The target is a bacterial 3-deoxy-7-phosphoheptulonate synthase, the enzyme that opens the shikimate pathway to the aromatic amino acids.

Target sequence: MEKLLVDRKNGKDIIVKVGDIVIGREEKVIISGPCAVEDEKTVMSIAGSLKKLGVHMLRGGAFKPRTSPYSFQGLKFEGLKILKECGDEFNMPIVSEVMDARDLEEAYDYIDMIQIGSRNMYNYTLLKEVGKTKKPILLKRGMSATLNEWIYAAEYIMSEGNMNVVLCERGIRTFESYTRNTLDLNTVAVIKDKYRVPIIVDPSHATGFREYVKPMSLASIAAGADGLIIESHINPDNAISDARQTINVKEMKEIIDKVKQMNKIL

The site is almost entirely helical. Its acidic residues include E40, E78, E85, D88 and E89, interspersed with lysines such as K52, K81 and K84. M44, G48, F90 and Y110 offer less polar surface, and N91 lies in a loop.

The binder is a nanobody, numbered sequentially along its chain rather than by an antibody convention.

Starting nanobody sequence: EVQLVESGGGLVQPGGSLRLSCVGSGRGFRLGSSGWYRQAPGQEPEFLARISGKGFTRYADSVKGRFTISRDLAKSTVYLQMDYLKPEDTAVYYCNAFVRELEEFAWGQGTQVTVSS

Folding the sequences together gives this model.
Amino acid sequence: MEKLLVDRKNGKDIIVKVGDIVIGREEKVIISGPCAVEDEKTVMSIAGSLKKLGVHMLRGGAFKPRTSPYSFQGLKFEGLKILKECGDEFNMPIVSEVMDARDLEEAYDYIDMIQIGSRNMYNYTLLKEVGKTKKPILLKRGMSATLNEWIYAAEYIMSEGNMNVVLCERGIRTFESYTRNTLDLNTVAVIKDKYRVPIIVDPSHATGFREYVKPMSLASIAAGADGLIIESHINPDNAISDARQTINVKEMKEIIDKVKQMNKIL
Amino acid sequence: EVQLVESGGGLVQPGGSLRLSCVGSGRGFRLGSSGWYRQAPGQEPEFLARISGKGFTRYADSVKGRFTISRDLAKSTVYLQMDYLKPEDTAVYYCNAFVRELEEFAWGQGTQVTVSS
Repeated sequence: MEKLLVDRKNGKDIIVKVGDIVIGREEKVIISGPCAVEDEKTVMSIAGSLKKLGVHMLRGGAFKPRTSPYSFQGLKFEGLKILKECGDEFNMPIVSEVMDARDLEEAYDYIDMIQIGSRNMYNYTLLKEVGKTKKPILLKRGMSATLNEWIYAAEYIMSEGNMNVVLCERGIRTFESYTRNTLDLNTVAVIKDKYRVPIIVDPSHATGFREYVKPMSLASIAAGADGLIIESHINPDNAISDARQTINVKEMKEIIDKVKQMNKIL
Repeated sequence: EVQLVESGGGLVQPGGSLRLSCVGSGRGFRLGSSGWYRQAPGQEPEFLARISGKGFTRYADSVKGRFTISRDLAKSTVYLQMDYLKPEDTAVYYCNAFVRELEEFAWGQGTQVTVSS
């Protein structure tokens, strides 16, 4: 058996600090925000609303991976700057995706936690580059990736010296097509049992439907997830991207309240 | 109740410098994310610079290297230092700041900057 840094047998459980936020302890971390950074006014309003609910970290996409090159590609570096400004206003660390190693140097100072998106789980050049940094990494599972492939992607980052890795389960492609993806909650339990890194769950991308975000959020916490990352918006139907899976502030409050209740029992 | 008042505008020769000030006042006012914009007649407003609540700055490409935003939290004042001014910088300059008690951006009335040879 290979000696993996990520394996619980080979070290103490890892906690990941992002500013004042700690991922991997008893308190469940809630990350929320819009799918895409649209403009300063909209993101500031979302951030303020989420801060009042007790959301810990702000998310927003600035570089948007799209199937079509003609779809909205994001505000790019301007989007990162807007997201950082809004996060600073409410003392919320920000999470945003970097898709290309060439963009990492410029993006580094704006992002508190670097997201490696599902389409880039196999991008070993990017994984090695973020592994050379001290930034916390949110590593999303590839849409067709096995657990083993995902674990080795984490090992690529950790082997370069960056132990600050959080895994993110966000659903996989299966033969079932009723929802956008199939959320693999078995993997949450396995990672908590066998591996030393924290895991959070993204029920927004997993389901693709806002009406299923709450039940799959609660199921994820029950399965042992260290937190959630959820797309939310003050006006979800007018969101520039991913409107169908985006929940409103009221729904986000319901999830937070229920997670707190569950955490007292678990 | 919350007021933002710009000052420091005026007439300057090309290559000159000006320092704009924007003073915030009002009960419970705390200077948050603040920025500077300008608008020339018949044009859309242009973003220039912002400073976040924690001091992170960002600049429009058109003014990077020439303009510097700063602030004095004790005086509730944000500044825009403008160096190497060009005739193209002629505009009305506005500040804004996020007002946490209103959860909205407040705007000043503007100050005229004219750069002429």

All structures and binding outcomes described here come from computation, not measurement. Each step alters the running best, initially the starting design, and is compared with it.

## Step 1: F98→R

With F98→R in CDR3, predicted affinity decreases sharply. The binder's F98 lies against target M44, E89 and F90, whereas the arginine variant cannot be placed with confidence. Although arginine could in principle pair with E89, the likely cost is exchanging an aromatic ring for a charge beside the nonpolar M44 and F90. The starting design remains the running best.

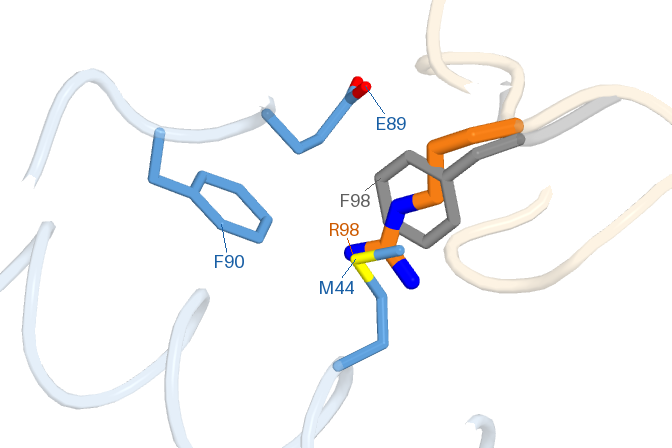
F98→R laid onto the earlier pose near target M44, E89 and F90, with the old side chain gray, the new one orange and target residues blue. In every panel, a dashed line is a polar contact in that particular model; the description keeps to bonds found in a majority of the models.

## Step 2: S33→P/S52→E

The pair S33→P/S52→E is expected to reduce affinity greatly. In CDR1, S33 hydrogen-bonds to target E85 and, through its backbone, to E89. In CDR2, S52 rests against target E85 and D88 and hydrogen-bonds to the latter.

No reliable pose emerges for the variant. Proline has neither a hydroxyl nor a backbone NH, and glutamate brings negative charge to an acidic surface, so either could be responsible. Both serines stay.

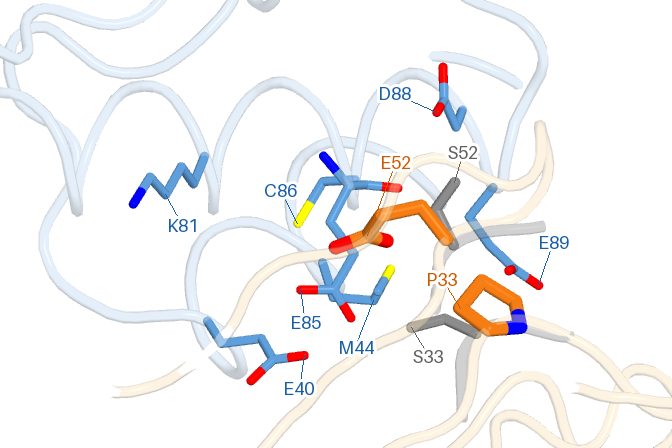
S33→P/S52→E laid onto the earlier pose, with target residues including E85, D88 and E89.

## Step 3: E103→L

Predicted affinity increases markedly with E103→L in CDR3. The glutamate forms a salt bridge with target K52; leucine instead settles against target G48 and F90. Elsewhere, the binder's K54 loses some contact with target N91 but keeps its hydrogen bond.

Glycine leaves an open patch on a helix, and covering that patch and the nearby aromatic ring plausibly gains more than a solvent-exposed ion pair provides. L103 enters the running best.

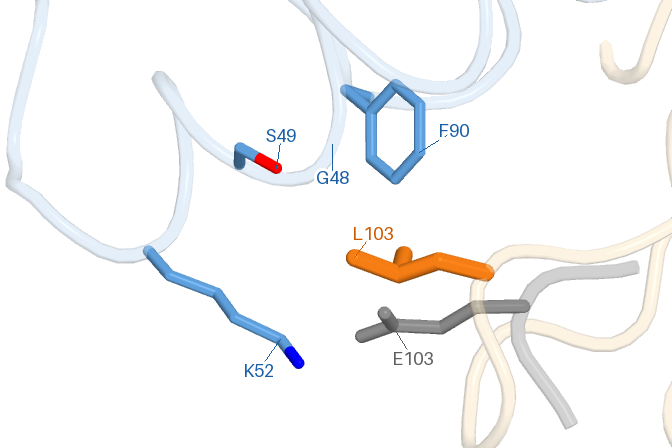
E103→L beside target G48, S49, K52 and F90.

## Step 4: K54→R/L103→T

Combining K54→R in CDR2 with L103→T in CDR3 brings a large decrease in predicted affinity. Before the change, K54 touches target D88 and hydrogen-bonds to N91, while L103 covers target G48 and F90. Afterward the binding geometry is uncertain.

The shorter, more polar threonine may cover that patch poorly, and arginine, despite retaining the charge, may not reproduce the lysine's hydrogen bond. Their effects cannot be separated, and neither is kept.

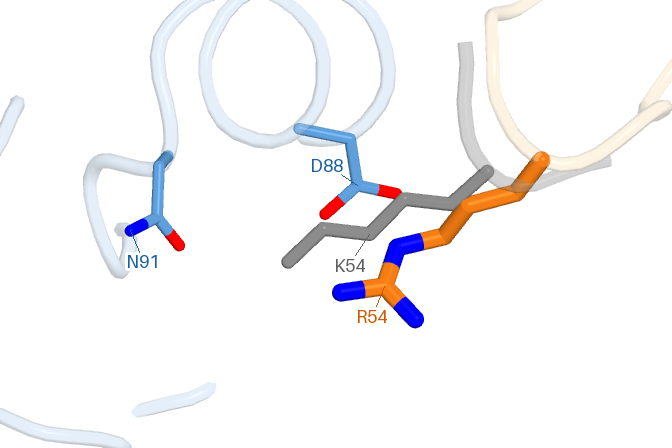
K54→R near target D88 and N91.

## Step 5: R30→I/G53→K

Together, R30→I and G53→K are expected to enhance affinity. Position 30 in CDR1 makes no lasting target contact as either residue. In CDR2, G53 only grazes target D88 and E89, whereas K53 lies along E89. The binder's R100 meanwhile loses its contact with E89.

A lysine suits these acidic surroundings, although no salt bridge is modelled, and an indirect contribution from I30 cannot be excluded. Both substitutions are carried forward.

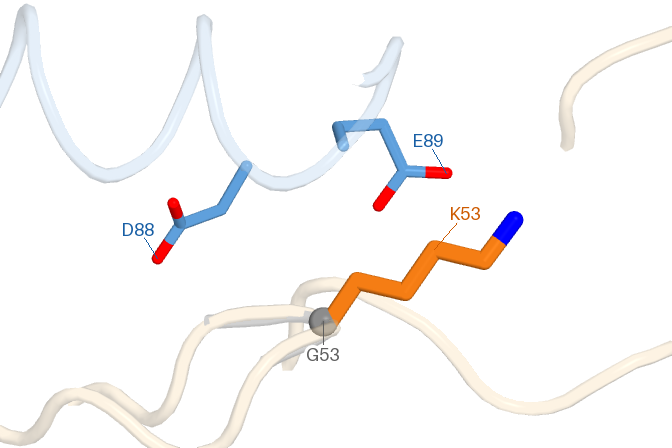
G53→K beside target D88 and E89.

## Step 6: S33→N/S52→D

Predicted affinity falls steeply on introducing S33→N/S52→D. The serines hydrogen-bond to target E85, E89 and D88, and without them the complex has no dependable model. Asparagine can donate hydrogen bonds but needs more room, while aspartate replaces a donor with a charge likely to repel D88. This suggests that polarity alone is insufficient here, though the blame cannot be divided. The running best is unchanged.

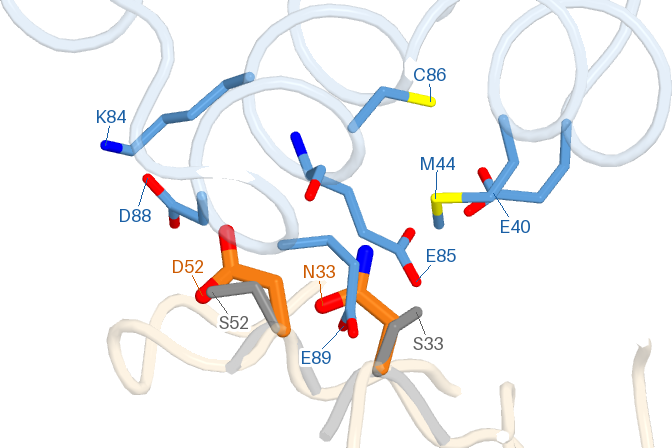
S33→N/S52→D laid onto the earlier pose, with target residues including E85, D88 and E89.

## Step 7: K54→H/E101→Q

The substitutions K54→H/E101→Q are expected to reduce affinity substantially. The binder's K54 reaches target D88 and N91, while E101 in CDR3 only brushes target K52. The variant's placement is unresolved.

Histidine is shorter than lysine and largely uncharged at neutral pH, so it may fit poorly beside D88. Removing the charge of E101 could also matter, and both substitutions are set aside.

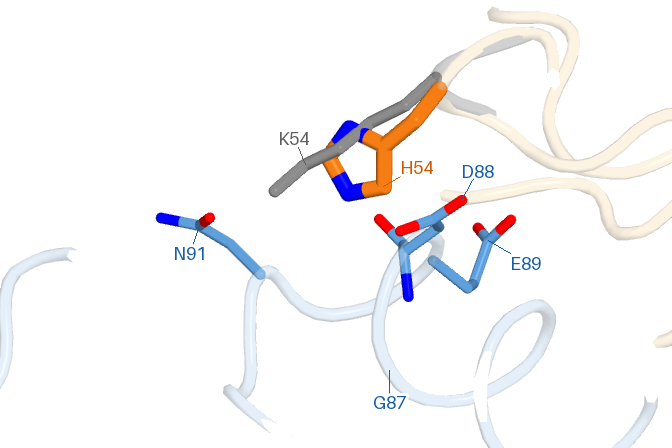
K54→H laid onto the earlier pose near target G87, D88, E89 and N91.

## Step 8: G32→S/F56→G

With G32→S/F56→G, predicted affinity decreases. In CDR1, S32 turns the glycine's marginal contact with target E89 into a hydrogen bond. In CDR2, F56 lies against target K81, K84 and Y110, and G56 holds none of them.

The surrounding contacts also shift. The binder's K53 gains contact with target D88 and a hydrogen bond to the E89 backbone, and K54 forms a salt bridge with D88. However, S33 lets go of target E85, as does the salt bridge from R50 in CDR2. The new polar contacts apparently fail to make up for these losses and the missing ring, and the pair is dropped.

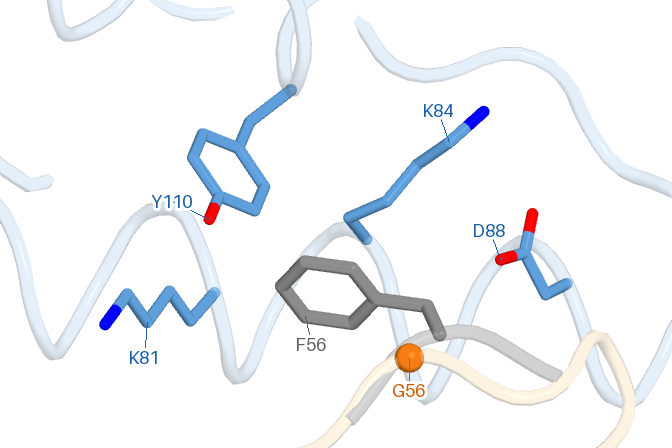
F56→G near target K81, K84, D88 and Y110.

## Step 9: K53→G/L103→E

A large decrease in predicted affinity follows K53→G/L103→E, which restores two starting residues. G53 gives up the lysine's contact with target E89 and only skims D88. E103 regains its salt bridge to target K52 but loses the leucine's fit against G48, K52 and F90. The result agrees with step 3, which isolates the advantage of leucine, but does not show how much position 53 adds. K53 and L103 stay.

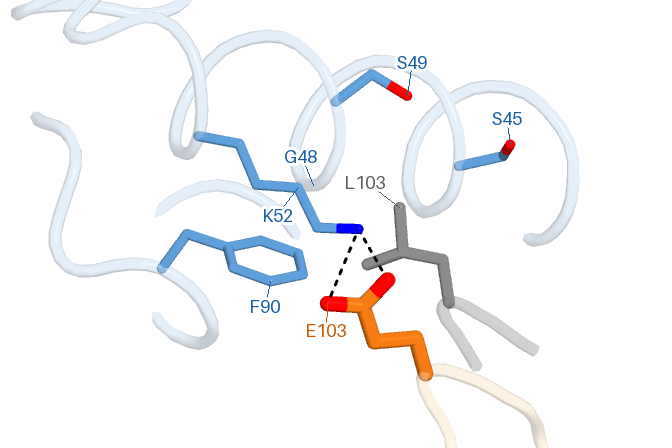
L103→E beside target S45, G48, S49, K52 and F90.

## Step 10: S33→G

On its own, S33→G is expected to reduce affinity greatly. Glycine preserves the backbone hydrogen bond to target E89 but loses both the hydrogen bond and the close fit to E85. The serine side chain therefore appears important in itself, although glycine's added flexibility may contribute. S33 is retained.

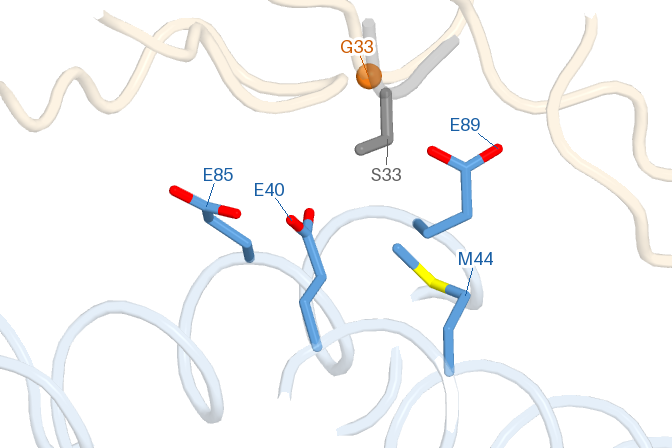
S33→G near target E40, M44, E85 and E89.

## Step 11: R58→Y

Predicted affinity decreases with R58→Y in CDR2. The arginine forms salt bridges with target E40, E78 and E85 and leans against K81. Tyrosine still touches K81, and it contacts and hydrogen-bonds to E85, but the salt bridges disappear. A neutral donor seems a poorer match than a positive charge for this cluster of carboxylates, and R58 stays.

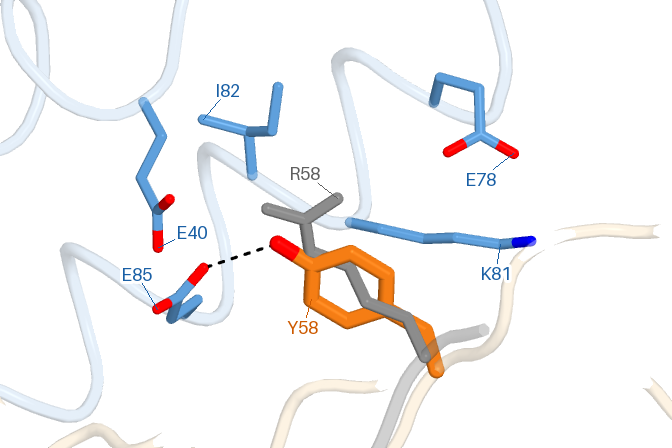
R58→Y among target E40, E78, K81, I82 and E85.

## Step 12: F105→L

The CDR3 substitution F105→L is expected to reduce affinity sharply. The phenylalanine rests on target E40 and M44, while the leucine variant has no well-defined pose. Since both residues are hydrophobic, the position probably depends on the size or flat shape of the ring. F105 is kept.

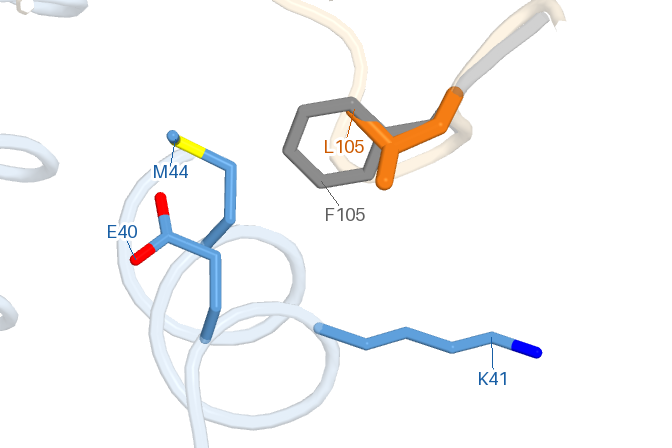
F105→L laid onto the earlier pose near target E40, K41 and M44.

## Step 13: F98→E/R100→I

For F98→E/R100→I, both in CDR3, the decrease in predicted affinity is large. F98 contacts target M44, E89 and F90, and R100 touches F90; the variant cannot be positioned reliably. As in step 1, a charge replaces the ring at 98, this time one that could also repel E89. That may be explanation enough, leaving the effect of I100 unknown. Neither is adopted.

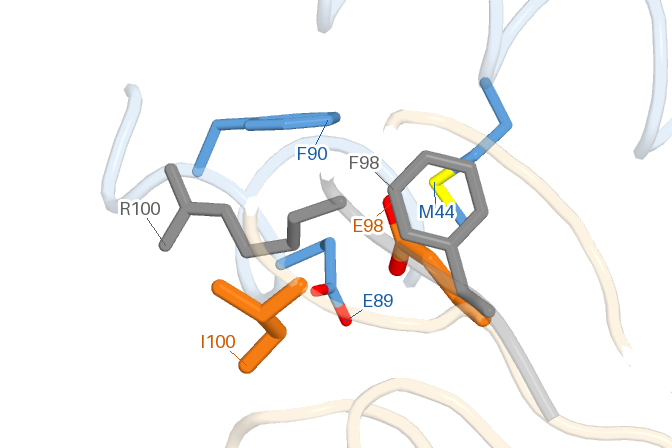
F98→E/R100→I laid onto the earlier pose near target M44, E89 and F90.

## Step 14: R100→Q

With R100→Q, predicted affinity increases. The arginine forms a salt bridge with target E89 in the starting design, but by now touches only F90. Glutamine keeps that contact, lies against E89, and hydrogen-bonds to both its side chain and its backbone. A shorter, neutral amide appears to fit here better than a charge that has lost its partner, and Q100 is retained.

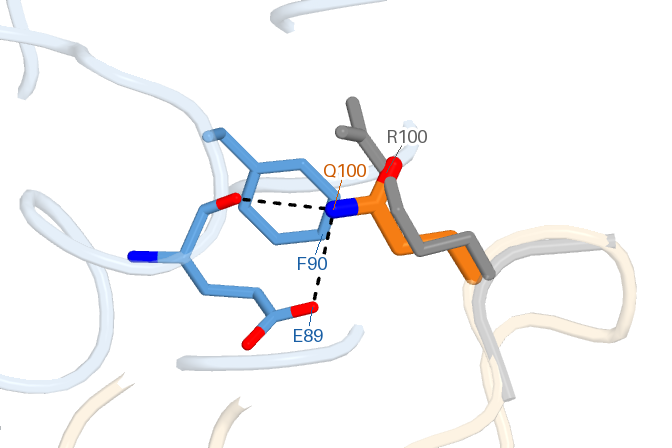
R100→Q beside target E89 and F90.

## The final design

The best design overall carries R30→I/G53→K/R100→Q/E103→L. Its predicted affinity is far higher than that of the starting nanobody, and its interface is modelled with confidence.

Final nanobody sequence: EVQLVESGGGLVQPGGSLRLSCVGSGRGFILGSSGWYRQAPGQEPEFLARISKKGFTRYADSVKGRFTISRDLAKSTVYLQMDYLKPEDTAVYYCNAFVQELLEFAWGQGTQVTVSS

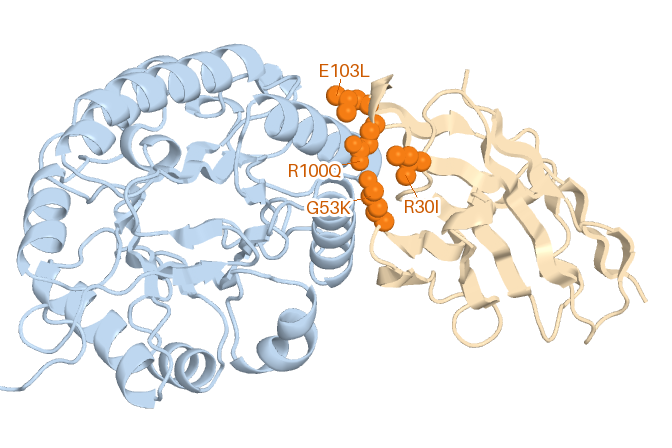
The final complex, with the target pale blue, the binder pale orange and side chains that differ from the start as orange spheres.

## What the target wants

The predictions favor nonpolar cover from CDR3 over target M44, G48 and F90: aromatic rings at binder positions 98 and 105, and leucine at 103. Glutamine at 100 links this region to target E89 by hydrogen bonding.

Against the acidic residues, they favor a small hydroxyl at binder position 33 and arginine at 58. R50 also pairs with target E40 and E85, but is never varied. S52, K53, K54 and the ring of F56 complete the modelled interface, with weaker evidence because they change only alongside other residues. The framework's K64 sits near the like charge of target K81, with untested consequences.

The predictions argue against charge at binder position 98, leucine in place of the ring at 105, removing the side chain at 33 and losing the positive charge at 58. Acidic residues at 52, facing target D88, are also suspect. A salt bridge is not automatically the best choice: it is favored at the target's glutamate cluster, whereas beside G48 and F90 a hydrophobic fit is expected to give higher affinity.